Designing a minibinder for a bacterial protein N-terminal glutamine amidohydrolase

The target is a bacterial protein N-terminal glutamine amidohydrolase, or possibly one domain of it.

Target sequence: MNTTLLKKCRYWPFYCEENVWSLCQAACGQPVDARAVVVTGQDGPVAFLRQRALPAEECILTWDYHVFLLFREPHRSWKVFDPDTILPQPCSADVYALGSFPDLDPTASGYRPRFRCVEASLYVKTFCSDRRHMRDASGQYFQTPPPWPTVGHGHNLDRLIDMSDPFVGEILDDKEFRLQFGENTP

Starting minibinder, 66 residues: MEERKRRYGARVKIVVYDPEGVERYVSPFNVEIYEEDVENAEDVLEKLREAVEERAERLLILIRSQ

Here is the predicted structure of the unmutated complex.
């Protein structure tokens, strides 16, 4: 993977699903196995560390959802590229998981991640958003929208976020994700 | 497919500071209040209050687990 191409992809804060759409387009032109990964909590919002929106490394951020790129070069380990992390990028999937998802007491297990992993080419073809989730009743945006056109026609982000909807991709809990994409030496 | 009619939307961010003033938890979220769920202004305010309370209760679970 030419990571210089990933670093040059367009970026807009709070529009991670669109950022990753651009990353997936770049990945499709490379000899890599790539996924768009949508992450939520197992019950509601997901807890994150080391997101650029945070003032400190120990501060916990809760997102309703987040999206990042997961990829593997031939004969290499799985790596993550998340434009919103402060971790070194790209980093191994294990480093990303350890640095991004706090170790939570069982009473807070609903904040542990679960993932929808969608092949990059399928995500590029399937994802669409008219940004309705970012507008209030008056049509004003909760967060300044990107200066470029919306992706596709219509809006299917709500299906990507709903982990009970089979829609596209593979649904994994946090243990399954680490087993499938982590190091093969525990 | 059909988008429900919204009456109000709110952008909310809950920030919890430690005694030294350092942000420890940040929870941004949006609240959508739909026309079919409310009859008057008091209903709108009640729905907003309920949404904020729910998120605060979830956040309390996280804080207590640390």
């Amino acid at each position: 993977m030419n990571t210089t191409l990933l670093k040059k992809c367009r970026y807009w804060p709070f529009y991670c699903e669109e950022n990753v759409w651009s990353l997936c387009q770049a990945a499709c032109g490379q000899p890599v196995d790539a996924r768009a990964v949508v992450v939520t909590g197992q019950d509601g919002p997901v807890a994150f560390l080391r997101q650029r929106a945070l003032p400190a490394e120990e501060c916990i951020l809760t997102w309703d959802y987040h999206v990042f790129l997961l990829f593997r070069e031939p004969h290499r380990s799985w790596k993550v590229f998340d434009p919103d992390t402060i971790l070194p990028q790209p980093c191994s999937a294990d480093v990303y998981a350890l640095g991004s998802f706090p170790d939570l007491d069982p009473t807070a297990s609903g904040y542990r991640p679960r993932f929808r992993c969608v092949e990059a080419s399928l995500y590029v073809k399937t994802f669409c958003s008219d940004r309705r989730h970012m507008r209030d009743a008056s049509g004003q945006y909760f967060q300044t929208p990107p200066p470029w056109p919306t992706v596709g026609h219509g809006h299917n982000l709500d299906r990507l976020i709903d982990m009970s909807d089979p829609f596209v991709g593979e649904i994994l809990d946090d243990k399954e994700f680490r087993l499938q994409f982590g190091e093969n030496t525990p | 497919m059909e988008e429900r009619k919204r009456r109000y939307g709110a952008r909310v961010k809950i920030v919890v500071y430690d005694p030294e003033g350092v942000e420890r938890y940040v929870s941004p979220f949006n609240v959508e209040i739909y026309e079919e769920d409310v009859e008057n202004a008091e209903d709108v305010l009640e729905k907003l209050r309920e949404a904020v309370e729910e998120r605060a209760e979830r956040l309390l679970i996280l804080i207590r687990s640390q």

The target's site includes a strand from Ile60 to Trp63, the loops around it, a patch near Tyr111, and a stretch from Asp130 to Gln143. All structures and binding changes here are computed predictions, not measurements. Each mutant is made from the best binder so far, called the reference, and compared with it.

1. Problem: Are V26Y, S27Y and L62I likely to hurt the interaction? Solution: Yes, predicted binding falls sharply, and the mutant cannot be placed reliably. In the reference, binder Val26 rests against target Leu54 and Leu61 and pairs its backbone with Ile60 and Thr62. Binder Ser27 hydrogen-bonds to target Thr62, and binder Leu62 meets target Tyr111. Two tyrosines may crowd the paired strands, though no edit is tested alone.

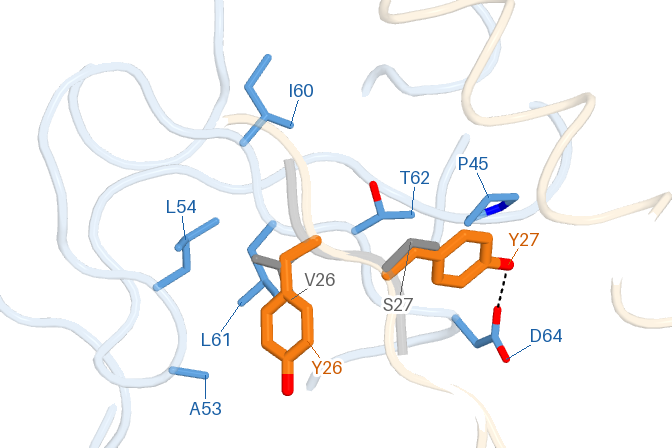
V26Y and S27Y near target Leu54, Leu61 and Thr62, with old side chains gray, new ones orange and target residues blue. Dashes in these pictures mark polar contacts in a single prediction; a bond that most other predictions lack is treated as absent in the text.

2. Problem: What is R24W likely to do to binding? Solution: Likely enhance it, so this mutant becomes the reference. Binder position 24 keeps its backbone hydrogen bond to target Ile60 but trades a salt bridge with Glu58 for packing against Cys59. The broad indole ring may compensate for the lost charge pair, although contacts also shift elsewhere.

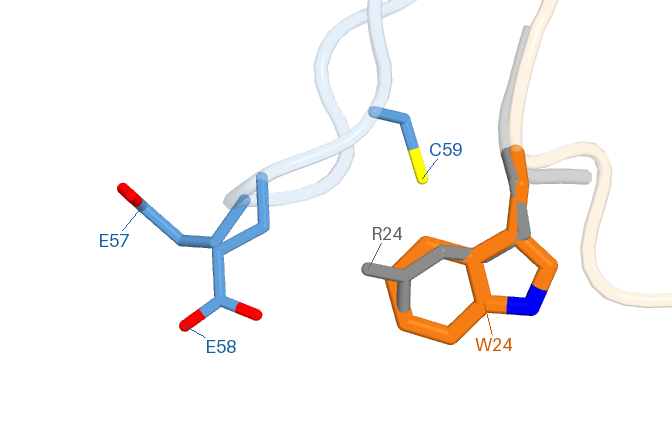
R24W beside target Glu57, Glu58 and Cys59.

3. Problem: Does N30I bring stronger binding than the reference has? Solution: No, predicted binding is much weaker, and the edit is dropped. Both asparagine and isoleucine lie against target Phe142, and binder Ser65 gains contact with target Asp105, so the contacts do not explain the loss.

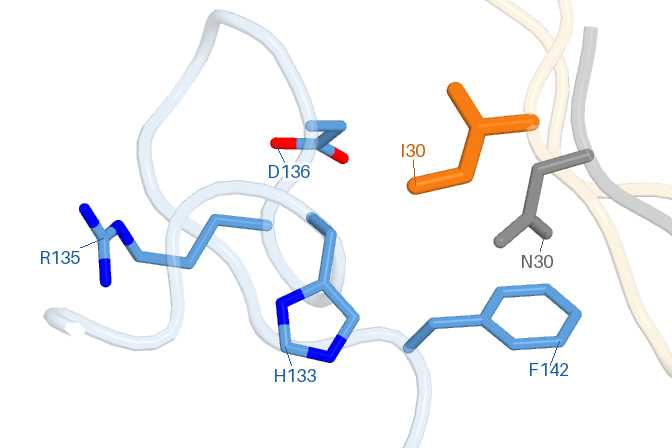
N30I near target His133 and Phe142.

4. Problem: Should we expect R6K, G9A and W24R to hurt the interaction? Solution: No, they are predicted to help, and all three enter the reference. Binder Arg6 and Gly9 have no stable contacts beforehand. Now Lys6 hydrogen-bonds to the target backbone at Arg132 and Arg135 and touches Ala137, while the methyl of binder Ala9 meets target Asp136 and Phe142. Binder Arg24 keeps the backbone pairing but loses target Cys59, and binder Glu3 gains a salt bridge to target Arg135. Better anchoring of the binder's N-terminal segment is a plausible cause, but the credit cannot be divided.

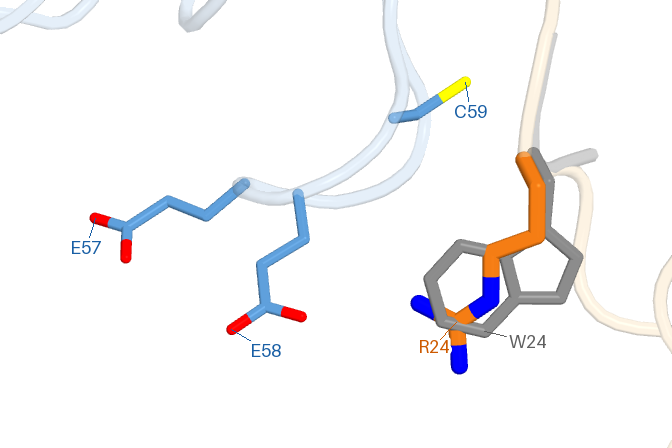
W24R beside target Glu57, Glu58 and Cys59.

5. Problem: What is V15I likely to do to binding? Solution: Likely nothing, so the reference stands. Neither side chain at this position in the binder's first strand holds a contact with the target.

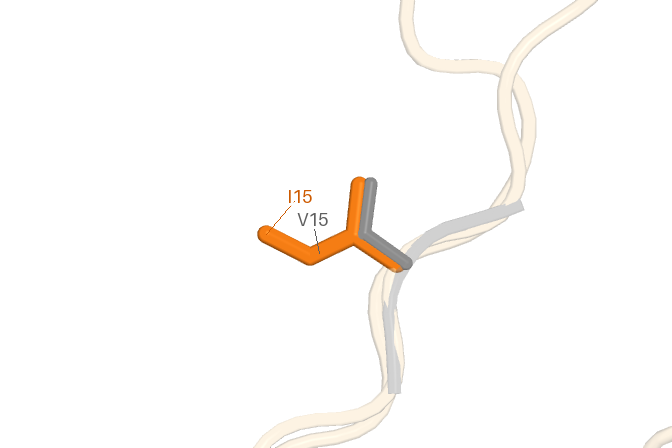
V15I, with no target residue near enough to draw.

6. Problem: Do K6D, R7K and F29Y strengthen binding? Solution: No, modelled binding drops steeply, and none is kept. Binder Asp6 loses the lysine's contacts, plausibly because a carboxylate cannot donate hydrogen bonds to backbone carbonyls. Binder Lys7 picks up the backbone of target Arg132, while binder Tyr29, like the phenylalanine, only grazes target Asp64. K6D is a natural suspect, but it is not isolated.

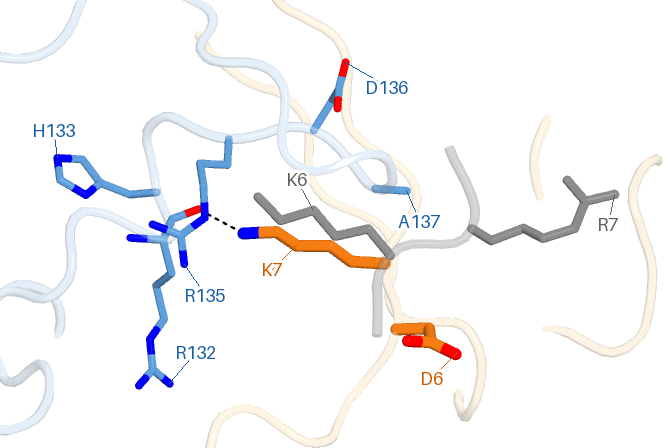
K6D and R7K near target Arg132, Arg135 and Ala137.

7. Problem: Are R11W and E32N likely to harm the interaction? Solution: Yes, predicted binding weakens, and the reference stays. Binder Trp11 still lies against target Phe142 but lacks the arginine's hydrogen bond to its backbone. Binder Asn32 gives up glancing contacts with target His133 and Phe142, and binder Glu3 loses its salt bridge. Any of these losses could contribute.

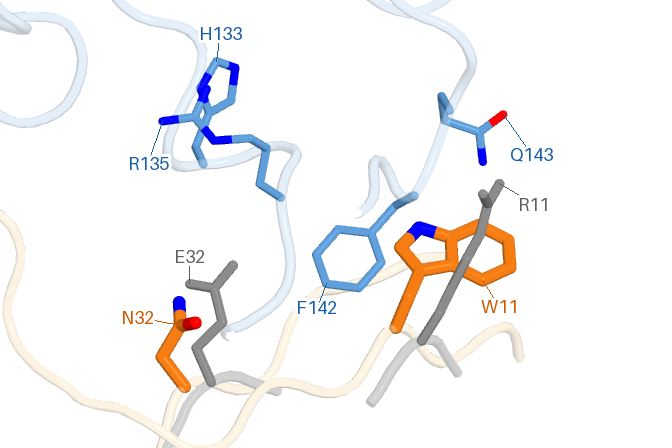
R11W and E32N near target His133, Phe142 and Gln143.

8. Problem: What are R24M, V26L and Q66Y likely to do to binding? Solution: Likely diminish it greatly, so they are discarded. The backbone pairing survives at binder positions 24 and 26, and Leu26 additionally reaches target Ala53. Binder Tyr66 keeps target Ile60, adds Pro102 and Leu104, and hydrogen-bonds to Glu58. However, binder Glu3 lets go of target Arg132 and Arg135. Larger side chains may gain local contacts at the expense of the overall fit.

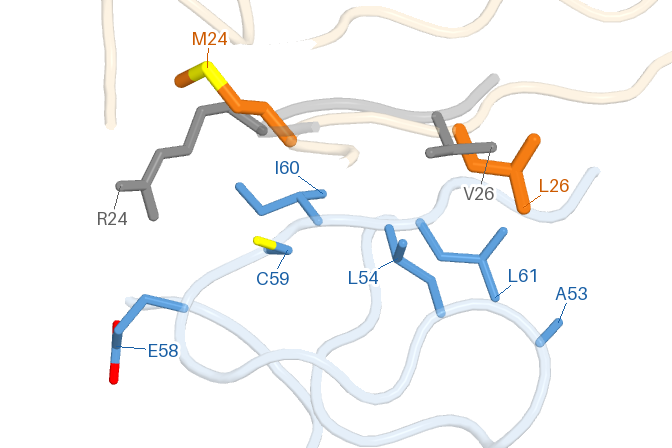
V26L and R24M near target Ala53, Leu54, Glu58 and Leu61.

9. Problem: Do Y8L and D43E bring stronger binding? Solution: Yes, stronger binding is predicted, and both enter the reference. Binder Leu8 only brushes target Ala137, as the tyrosine does, and binder position 43 has no stable target contact either way. Binder Arg11 even loses its hydrogen bond to target Phe142. The contacts leave this gain unexplained.

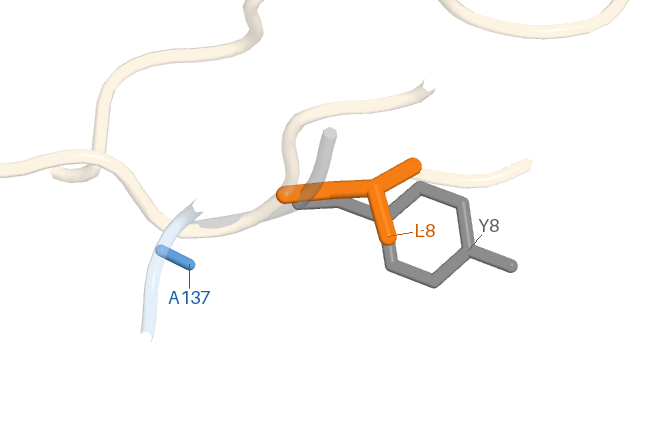
Y8L beside target Ala137.

10. Problem: Would you expect R11W, E23V and E39D to hurt the interaction? Solution: No, predicted binding stays about the same, and the reference is retained. Binder Trp11 and Val23 preserve packing against target Phe142 and Pro55 respectively, while binder position 39 makes no lasting contact. These packing roles apparently do not require a charge.

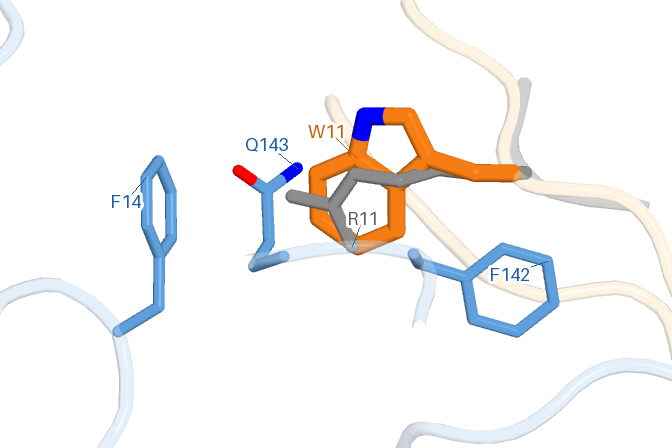
R11W near target Phe14, Phe142 and Gln143.

11. Problem: What are K6F, F29L and R55I likely to do to binding? Solution: Likely diminish it severely; no dependable binding arrangement emerges, and the mutant is dropped. Phenylalanine cannot supply the hydrogen bonds of binder Lys6, nor isoleucine the salt bridge from binder Arg55 to target Asp64. Binder Phe29 only skims that aspartate, so the two polar losses seem the likelier causes.

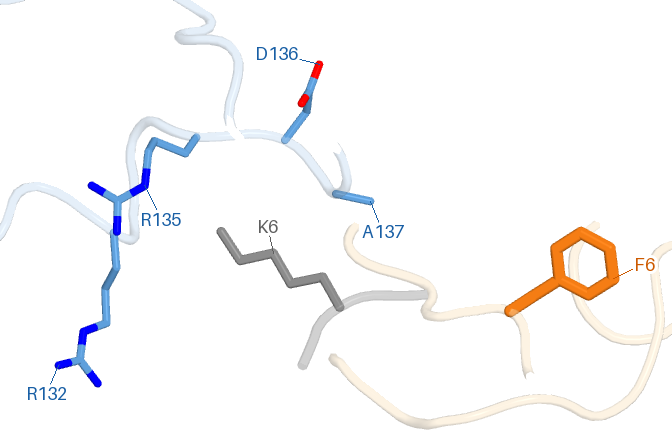
K6F, laid onto the reference pose, near target Arg132, Arg135 and Ala137.

12. Problem: Do E23V and Y25F strengthen binding? Solution: No, computed binding roughly matches the reference, which stays. Binder Val23 still meets target Pro55, and binder Phe25 still meets target Ile60, suggesting that the tyrosine's hydroxyl adds little.

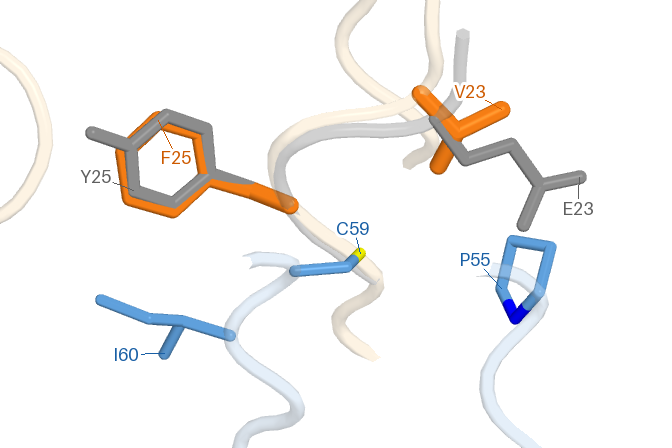
E23V and Y25F near target Pro55, Cys59 and Ile60.

13. Problem: Are E2Q, E3K and R24Q likely to hurt the interaction? Solution: Yes, predicted binding is far poorer, with no trustworthy placement, and none is kept. In the reference, binder Glu2 scarcely reaches target Arg132, but binder Glu3 and Arg24 form salt bridges with target Arg135 and Glu58 respectively. The edits remove both pairs, and the new lysine may be repelled by the target's arginines.

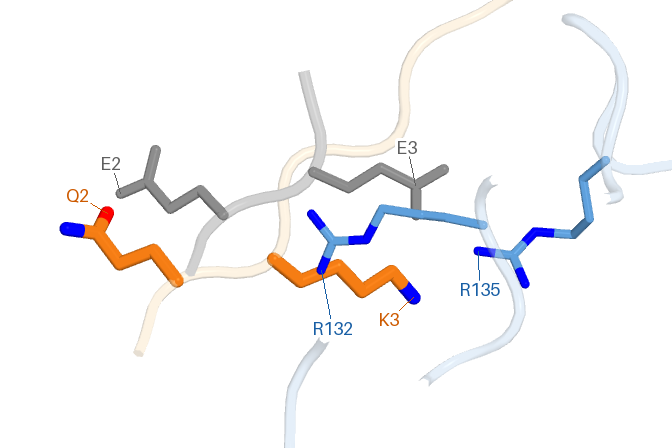
E3K and E2Q, laid onto the reference pose, near target Arg132 and Arg135.

14. Problem: What is N30I likely to do to binding in the present reference? Solution: Likely nothing, and it is not adopted. Isoleucine keeps the packing against target Phe142 but loses the asparagine's hydrogen bond to the backbone of target His133. Compare mutant 3: the same edit can cost a great deal in one background and little in another.

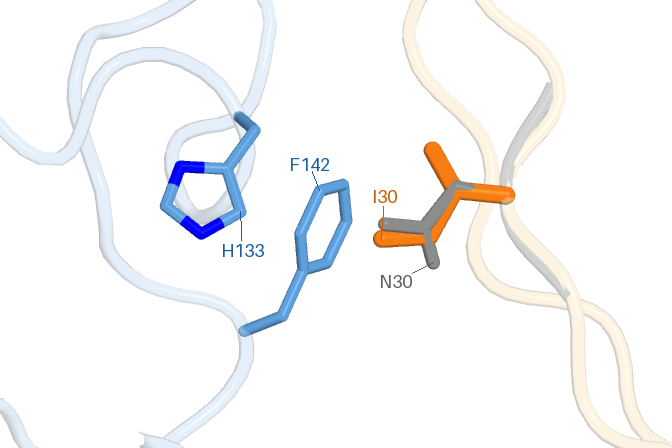
N30I beside target His133 and Phe142.

15. Problem: Do R11W and N30I together bring stronger binding? Solution: No, predicted binding is far weaker, the binder's placement is uncertain, and the reference stands. Binder Arg11 and Asn30 both lean on target Phe142. Each edit appears tolerated without the other, in mutants 10 and 14, so perhaps this spot accommodates one bulky hydrophobic replacement but not two.

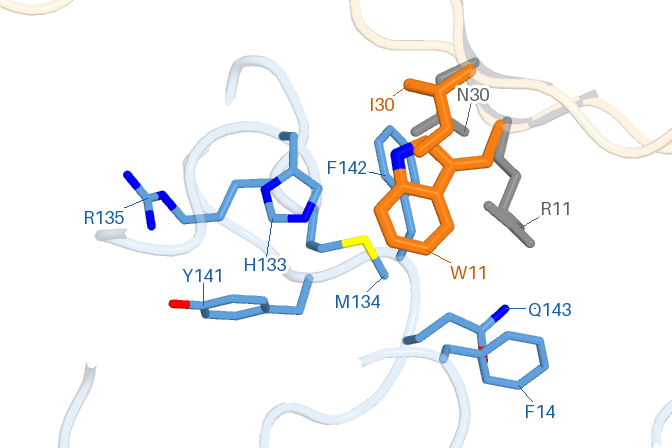
N30I and R11W, laid onto the reference pose, near target Phe14, His133 and Phe142.

16. Problem: Should we expect E2S, E3V and K6L to hurt the interaction? Solution: Yes, modelled binding weakens, and the edits are dropped. Binder Ser2 and Val3 hold no target contacts, and Leu6 touches target Ala137 without the lysine's hydrogen bonds. Binder Met1 also loses its backbone bond to target Arg132. This again suggests that the polar contacts of this segment matter.

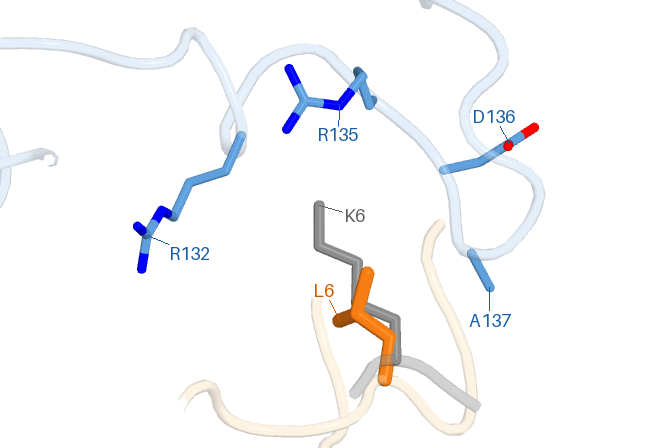
K6L near target Arg132, Arg135 and Ala137.

The best design overall is mutant 9, predicted to bind far better than the start. It carries R6K, Y8L, G9A and D43E, with position 24 back at arginine.

Final sequence: MEERKKRLAARVKIVVYDPEGVERYVSPFNVEIYEEDVENAEEVLEKLREAVEERAERLLILIRSQ

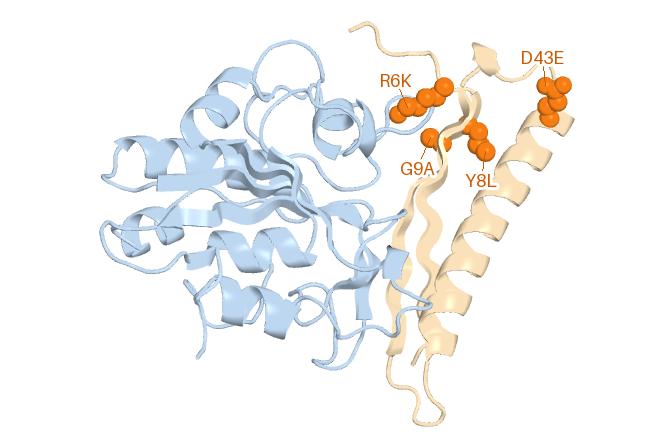
The final complex, with the target pale blue, the binder pale orange and side chains that differ from the start as orange spheres.

What, then, does this target want? The predictions favor a binder strand, positions 24 to 28, laid along target Ile60 to Trp63, with compact Val26 and Ser27 and an aromatic ring at 25. Binder position 24 can offer arginine to target Glu58 or tryptophan to Cys59. Facing target Arg132 to Phe142, they favor an acid at binder position 3, lysine at 6 and alanine at 9, with Arg11 and Asn30 against the target's phenyl ring. On the binder's helix, Arg55 and Arg58 pair with target Asp64 and Asp43, and binder Leu62 covers target Tyr111, though none is tested alone.

The predictions, mostly from combined edits, argue against enlarging binder positions 26 and 27, removing or reversing the charges at 3, 6 and 55, and making 11 and 30 hydrophobic together.